Nanobody design against a bacterial helix-turn-helix transcriptional regulator

Target, a helix-turn-helix transcriptional regulator: MPPVNDSPPETVPLLDLSEVLDALSDETRRRILLRLMGADFCCSSFQDLGPKTRLTYHFARLQHSGLIRVTKSGRRRILSLRGEEVEDRFPGVLRSVLESMTDADAAPTREARPATEI

Starting nanobody, numbered sequentially along the chain: QVQLQQSGGGLVQAGGSLRLSCAASGRTSDIRYTGWFRQAPGKEREFVGGIDLRNGITTYADSVRGRFTISRDDAKATVYLQMNSLKPEDTAVYYCATAEEFGLRLRSENFDIWGQGTQVTVSS

Predicted structure:
Amino acid sequence: MPPVNDSPPETVPLLDLSEVLDALSDETRRRILLRLMGADFCCSSFQDLGPKTRLTYHFARLQHSGLIRVTKSGRRRILSLRGEEVEDRFPGVLRSVLESMTDADAAPTREARPATEI
Amino acid sequence: QVQLQQSGGGLVQAGGSLRLSCAASGRTSDIRYTGWFRQAPGKEREFVGGIDLRNGITTYADSVRGRFTISRDDAKATVYLQMNSLKPEDTAVYYCATAEEFGLRLRSENFDIWGQGTQVTVSS
Repeated sequence: MPPVNDSPPETVPLLDLSEVLDALSDETRRRILLRLMGADFCCSSFQDLGPKTRLTYHFARLQHSGLIRVTKSGRRRILSLRGEEVEDRFPGVLRSVLESMTDADAAPTREARPATEI
Repeated sequence: QVQLQQSGGGLVQAGGSLRLSCAASGRTSDIRYTGWFRQAPGKEREFVGGIDLRNGITTYADSVRGRFTISRDDAKATVYLQMNSLKPEDTAVYYCATAEEFGLRLRSENFDIWGQGTQVTVSS
């Protein structure tokens, strides 16, 4: 994963509420975030959520929005949730979205719903 | 108040299987998450896996994914950790722990009620 899409070092503030909300609009991205609540994971830990090419796109969208941090450990890329930073910047936004999903989703879906065209 | 009683564990050869149990008593309807953690000698306690009891979503550390499975029996207020294809590096004291509230991070410091721990030893 090239550093071109990385935010500035360490504690970079989130850039934009619209970017966060756009990233949260996709069910697969929300499921990725739910999993990251428990631990940090490498990219391959999410292959049950869709094809590798589609997941790579989702990880990039999540990283760009500031919802996750991607760091290298050896040759692996480790994803972690930037939960505290997002809650500090936009109180209640991430928490409310993810809390509401746990009511709506009892099992993984076979296919994520397509995003609406803008 | 919630109390956790762990059972299972013991000595097994590499490649073997064990199932750990974490039975909750008391106000068990207040439990949102059950997590499994382990601590090897000289190491920090690490997350193994967990289950959100509201929606059933399970999460696993990379080191155990595909080998360990979390399940539950709601009638018995019990969560299980099925450990297959055990390796010597899985040797540790295993703990279950519970949390009552939704949280964005499910780290050990976010769990207030802990089981007593059970030793798992995997010999080569």

Every structure here is computed, and every statement about binding rests on a prediction rather than a measurement.

The first design makes Y33S/F102V, removing an aromatic ring from each of the nanobody's CDR1 and CDR3. The starting nanobody, which is the incumbent, has no reliable placement on the target, so neither ring has known contacts. Predicted binding is weaker. The variant is not reliably placed either, and the loss cannot be assigned to one change.

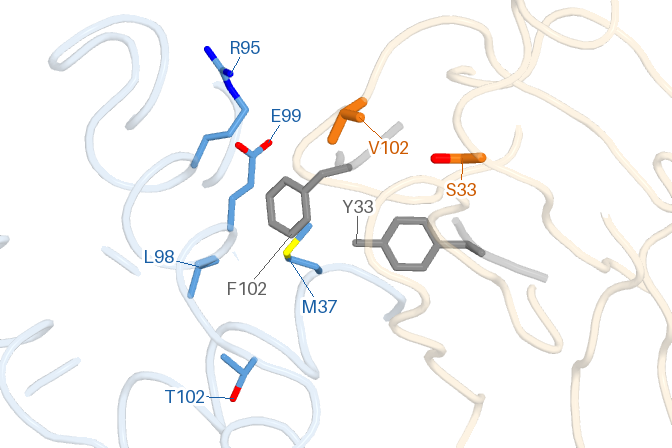
Y33S/F102V near target M37, R95, L98 and E99, with old side chains in gray, new ones in orange and target residues in blue. In every panel, a dashed line is a polar contact in that particular model; only those that persist from model to model count as bonds in the text.

Y33W/F102L/L104F enlarges the CDR1 ring and swaps the order of a phenylalanine and a leucine in CDR3, all at positions without established partners. Predicted affinity stays about the same, and the incumbent remains. The binding mode is still uncertain, and the individual changes could be either neutral or offsetting one another.

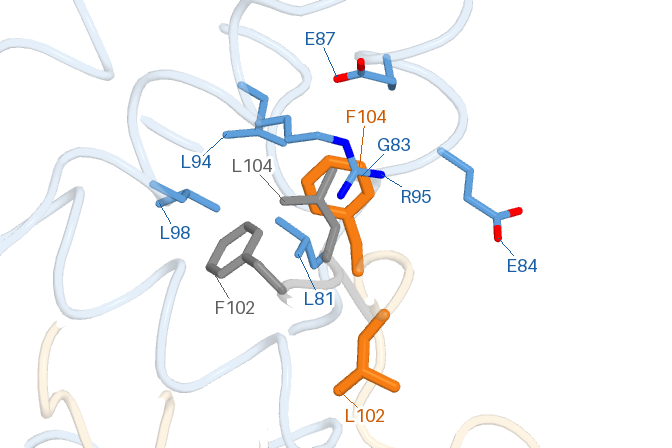
F102L and L104F beside target L81, E84, E87, L94, R95 and L98.

Y33E/R105E puts acids in place of a CDR1 tyrosine and a CDR3 arginine, whose contacts are unknown. The design underperforms in silico. It makes the nanobody considerably more negative, but with no trustworthy model of the complex there is no specific repulsion to point to.

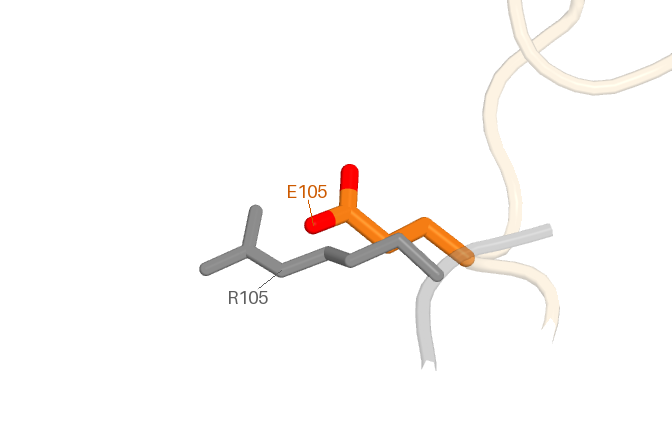
R105E, with the old binder overlaid on the new pose and no target residue close enough to draw.

Next, Y33F/N55K/L104I removes a hydroxyl in CDR1, adds a positive charge in CDR2 and moves a side-chain branch closer to the backbone in CDR3. What the original residues touch is unresolved. This combination comes out behind in the prediction, and its equally uncertain placement offers no explanation.

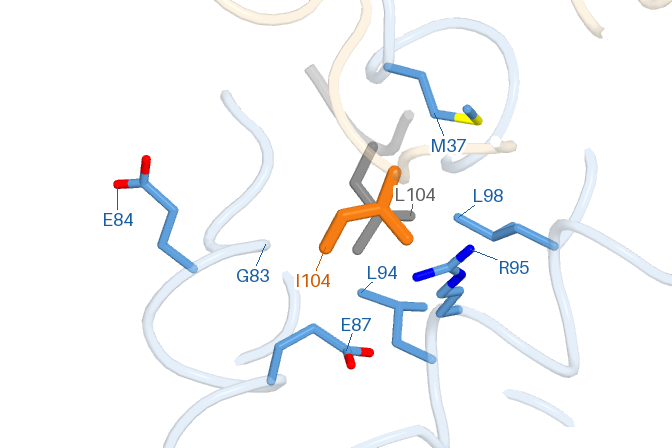
L104I among target M37, E84, E87, L94, R95 and L98.

R54W/F102W installs tryptophan in both CDR2 and CDR3, replacing an arginine and a phenylalanine with no assigned contacts. Predicted affinity decreases. Tryptophan offers a broad surface for burial, but two of them fail to settle the nanobody on a site.

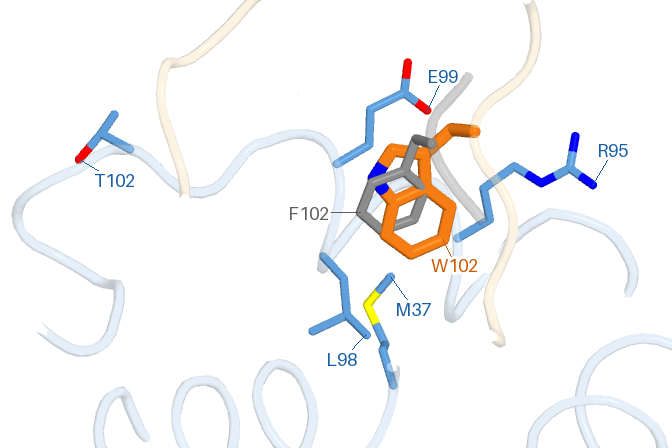
F102W near target M37, R95, L98, E99 and T102.

F102K alone exchanges the CDR3 ring, still without known partners, for a flexible, positively charged chain. The design is predicted to bind more weakly. No dependable contacts emerge, though the single change suggests that the ring supplies something lysine cannot, perhaps hydrophobic surface.

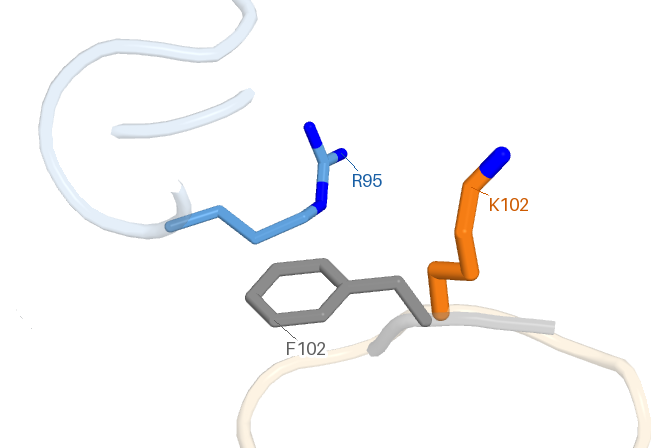
F102K and target R95, with the old binder overlaid on the new pose.

T59A trims a CDR2 threonine of undetermined role down to a methyl group. The prediction puts it behind the incumbent. The hydroxyl or the extra bulk of threonine may be useful, but the model is too uncertain to say which.

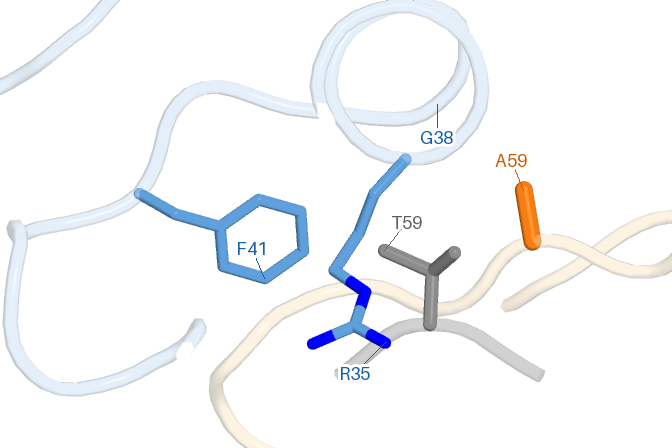
T59A near target R35, G38 and F41.

In CDR3, R105K/L106G keeps a positive charge at one position and deletes the side chain at the next. Neither original residue can be matched to a target partner. Predicted binding weakens, and the complex remains poorly defined. Glycine both removes hydrophobic surface and loosens a loop, though the lysine could also be responsible.

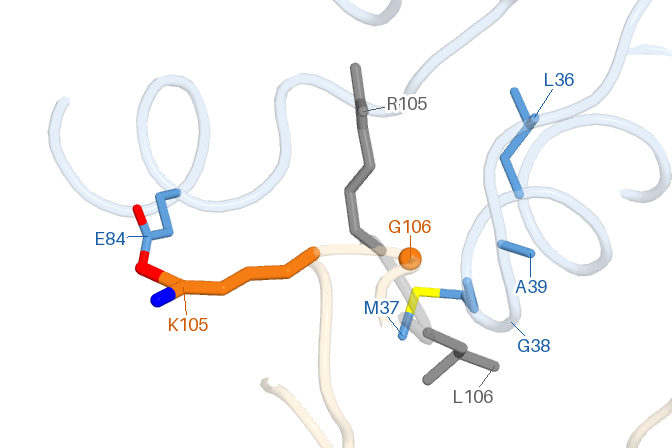
R105K/L106G near target L36, M37, G38, A39 and E84, with the old binder overlaid on the new pose.

R54H replaces the long CDR2 arginine, whose surroundings are unsettled, with a shorter and mostly neutral ring. The prediction is essentially unchanged, so the incumbent stays. Histidine gains no clear contacts, and arginine appears dispensable here in the starting background.

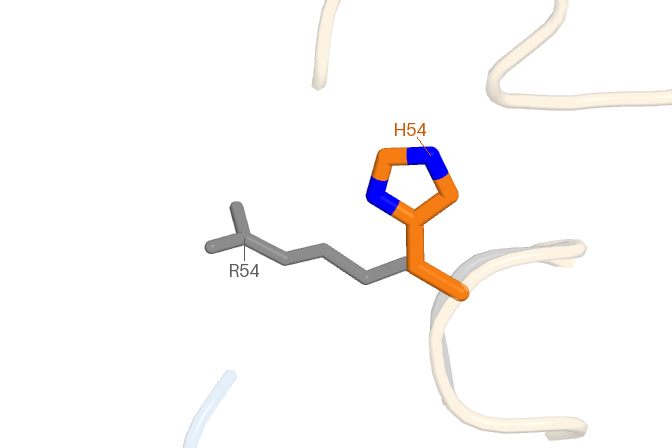
R54H, with the old binder overlaid on the new pose and no target residue within drawing range.

L106S turns a CDR3 leucine with no known contacts into a small polar residue. It underperforms the incumbent in silico, again without a credible placement. Together with the glycine variant, this hints that leucine's nonpolar bulk matters.

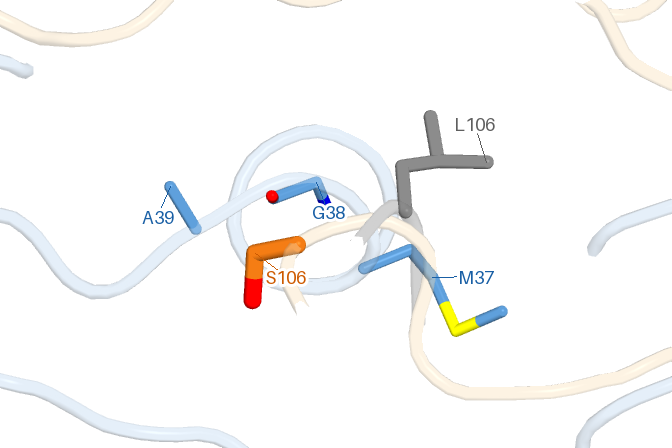
L106S beside target M37, G38 and A39.

L104N/R105G makes one CDR3 position polar and strips the side chain from its neighbor, neither having a defined partner beforehand. Predicted affinity falls. There are no reliable contacts to explain this, and the effects of polarity, lost charge and added flexibility cannot be separated.

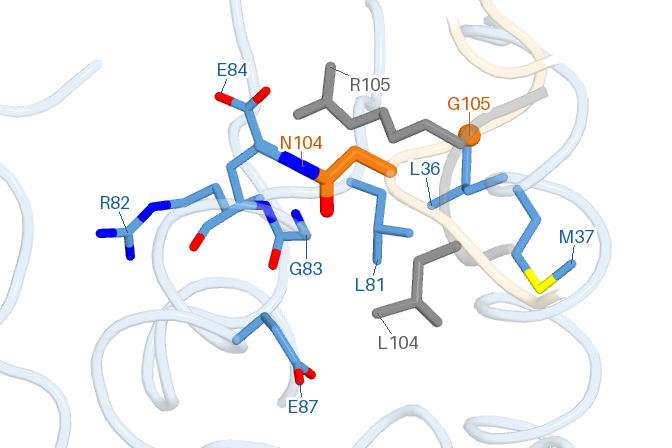
L104N/R105G near target L36, M37, L81, R82, E84 and E87.

F102H keeps an aromatic ring at this still unplaced CDR3 position but makes it smaller and more polar. The design comes out behind in the prediction, with its binding mode unresolved. Histidine and lysine each fall short as single changes, which suggests a preference for a nonpolar side chain.

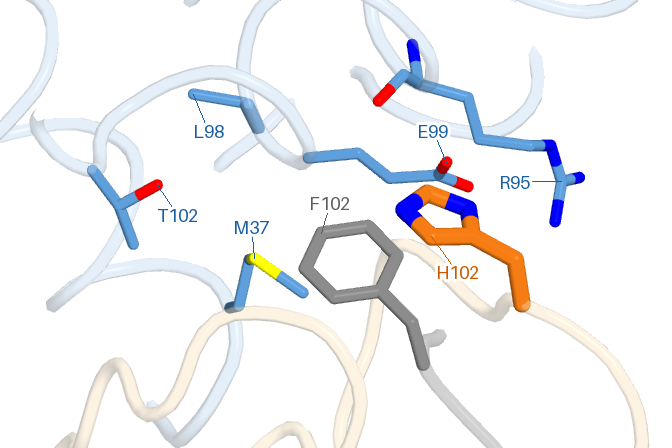
F102H near target M37, R95, L98, E99 and T102.

L104F, on its own this time, replaces a CDR3 leucine of unknown contacts with a larger, flat ring. Predicted binding is stronger, and this design becomes the incumbent. The nanobody now has a well-defined position, with F104 lying against target L81, G83, E84, E87, L94, R95 and L98. The ring probably fills the space among the three leucines and the nonpolar stems of the charged residues better than leucine does. The same change brought no net gain in Y33W/F102L/L104F, so one or both of its companions there apparently cancel the benefit.

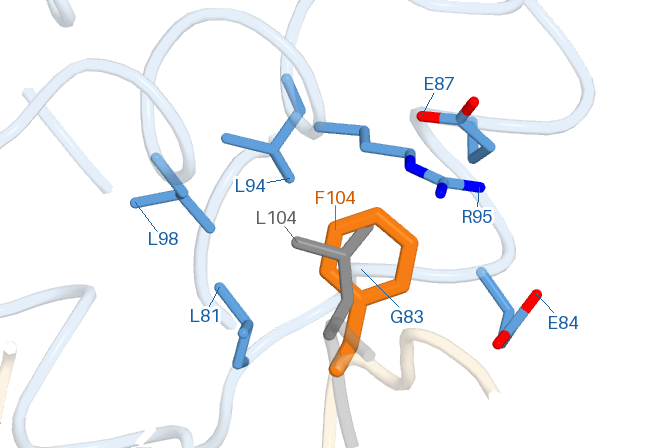
L104F surrounded by target L81, G83, E84, E87, L94, R95 and L98.

L106T is made on this new incumbent, where the CDR3 leucine rests against target G38 and forms a backbone-to-backbone hydrogen bond with target M37. Predicted affinity drops sharply, and the change is discarded. The nanobody no longer has a reliable placement. Threonine has the backbone groups needed for the same bond, so the likely cause is its shorter, more polar side chain. Leucine may cover the target surface and hold the loop in register, a reading that also fits the serine and glycine variants.

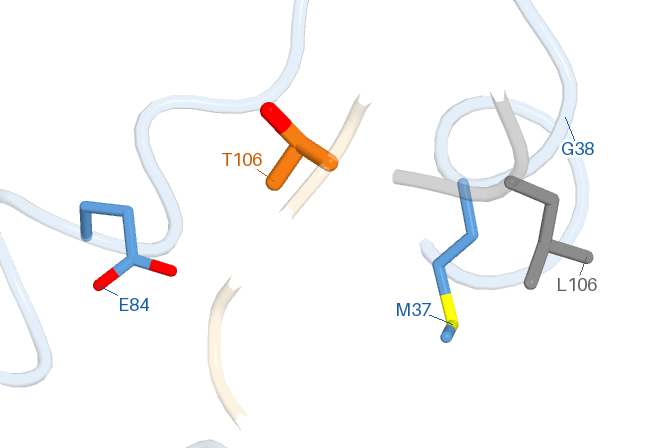
L106T near target M37, G38 and E84, with the variant overlaid on the earlier design's pose.

T58S removes a methyl group from a CDR2 threonine that has no persistent contact with the target. The design performs about level with the incumbent in silico and is not carried forward. Serine makes no lasting contact either, and the neighboring nanobody residue I57 loses its packing against target L34. The methyl group seems to matter little in this arrangement.

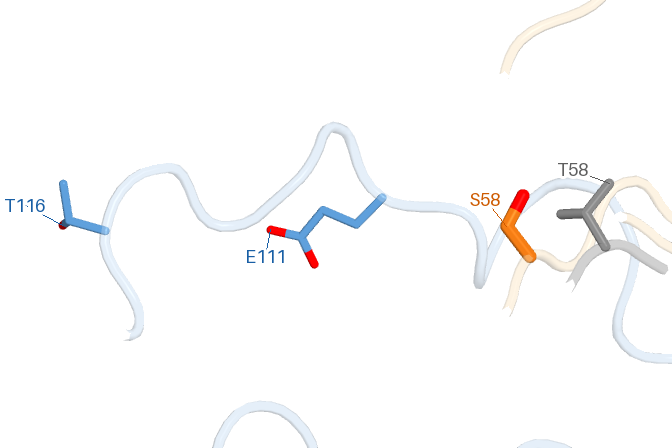
T58S with target E111 and T116.

R54K/F104Y changes a CDR2 arginine that only grazes target E99 and adds a hydroxyl to the CDR3 ring seated between target L81, L94, L98 and their neighbors. The design outperforms the incumbent in silico and replaces it. K54 forms a salt bridge with target E99. Y104 keeps all the packing partners of phenylalanine and adds hydrogen bonds to target E87 and the backbone of target R95. Tyrosine plausibly suits a site that mixes nonpolar surface with polar groups, but both changes gain interactions and neither is tested alone.

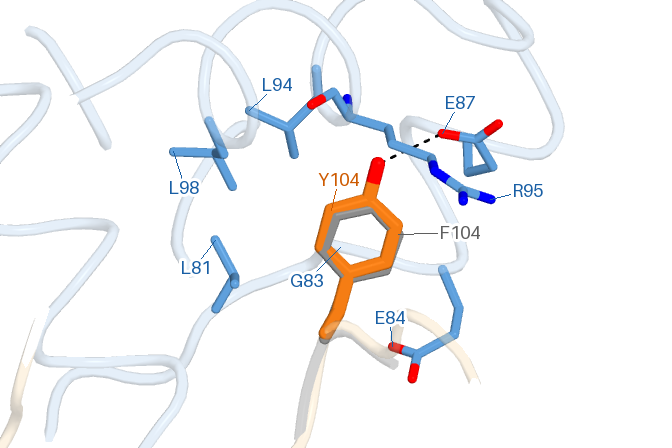
F104Y among target L81, G83, E84, E87, L94, R95 and L98.

Y33S/D52N/N55R shrinks a CDR1 tyrosine, neutralizes a CDR2 aspartate and lengthens a CDR2 asparagine into a positive residue. In the incumbent, Y33 just brushes target M37, D52 has no stable partner, and N55 makes only glancing contact with target L98, E99, M101 and D103. The design is predicted to bind much more tightly, and all three changes are kept.

The nanobody shifts on the target. N52 packs against target E99 and hydrogen bonds to it, while R55 lies along target S100 and T102 and bonds to the S100 backbone. S33 has no persistent contact. Elsewhere, K54 trades its salt bridge for packing against target E99, I57 moves off target A106 and onto D103, and T58 gains a hydrogen bond to target D103. Removing a negative charge near E99 may let CDR2 settle against this acidic stretch, and the smaller serine may make room for the shift. The gain belongs to the set, since no design isolates any of the three.

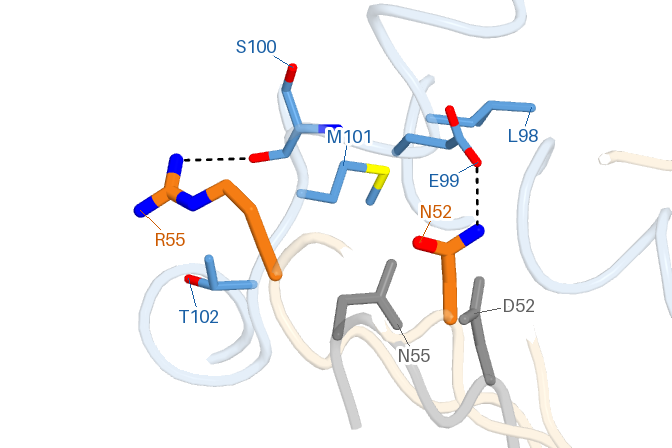
D52N and N55R beside target L98, E99, S100, M101 and T102.

This last incumbent is the best design overall. It carries Y33S/D52N/R54K/N55R/F104Y, counting from the design that first gained F104, so the net change at that position from the start is L104Y. Its modelled interface is well defined, and its predicted binding is far stronger than that of the starting nanobody.

Final nanobody: QVQLQQSGGGLVQAGGSLRLSCAASGRTSDIRSTGWFRQAPGKEREFVGGINLKRGITTYADSVRGRFTISRDDAKATVYLQMNSLKPEDTAVYYCATAEEFGYRLRSENFDIWGQGTQVTVSS

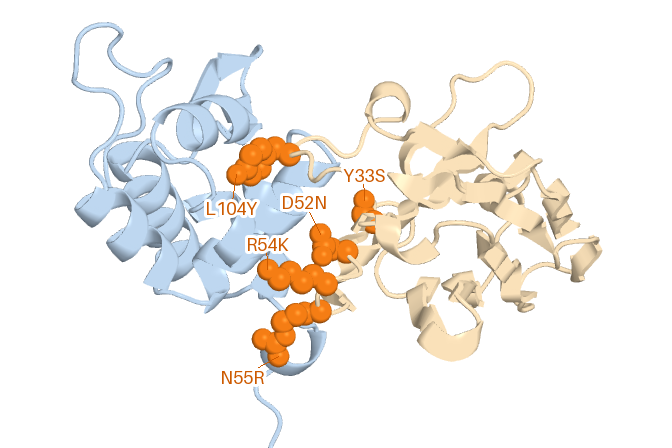
The final complex, with the target in pale blue, the nanobody in pale orange and side chains that differ from the start as orange spheres.

The predictions favor a CDR3 with an aromatic residue at nanobody position 104, set against target L81, L94 and L98. Phenylalanine there is the one change shown to help by itself, and tyrosine adds bonds to target E87 and the R95 backbone. They also favor keeping leucine at 106, which covers target M37 and G38 while the neighboring R107 bonds to their backbone, and phenylalanine at 102, which packs against target M37, R95, L98 and E99.

Around target E99 to D103, the favored surface is neutral or positive and able to hydrogen bond. Nanobody N52, K54 and R55 provide this as a group, supported by a salt bridge from R32 to target E99 and bonds from T58 to target D103. Nanobody I57 and T59 cover target L34. In the framework, F47 meets target G38 and D62 meets target F41 and S45, although neither is varied.

The predictions argue against short or polar residues at nanobody position 106, lysine or histidine at 102, and alanine at 59. More tentatively, they disfavor an acid at 52 near target E99. Apart from L106T, the losses all come from a starting design with an uncertain binding mode, so they are weaker guides to the final interface.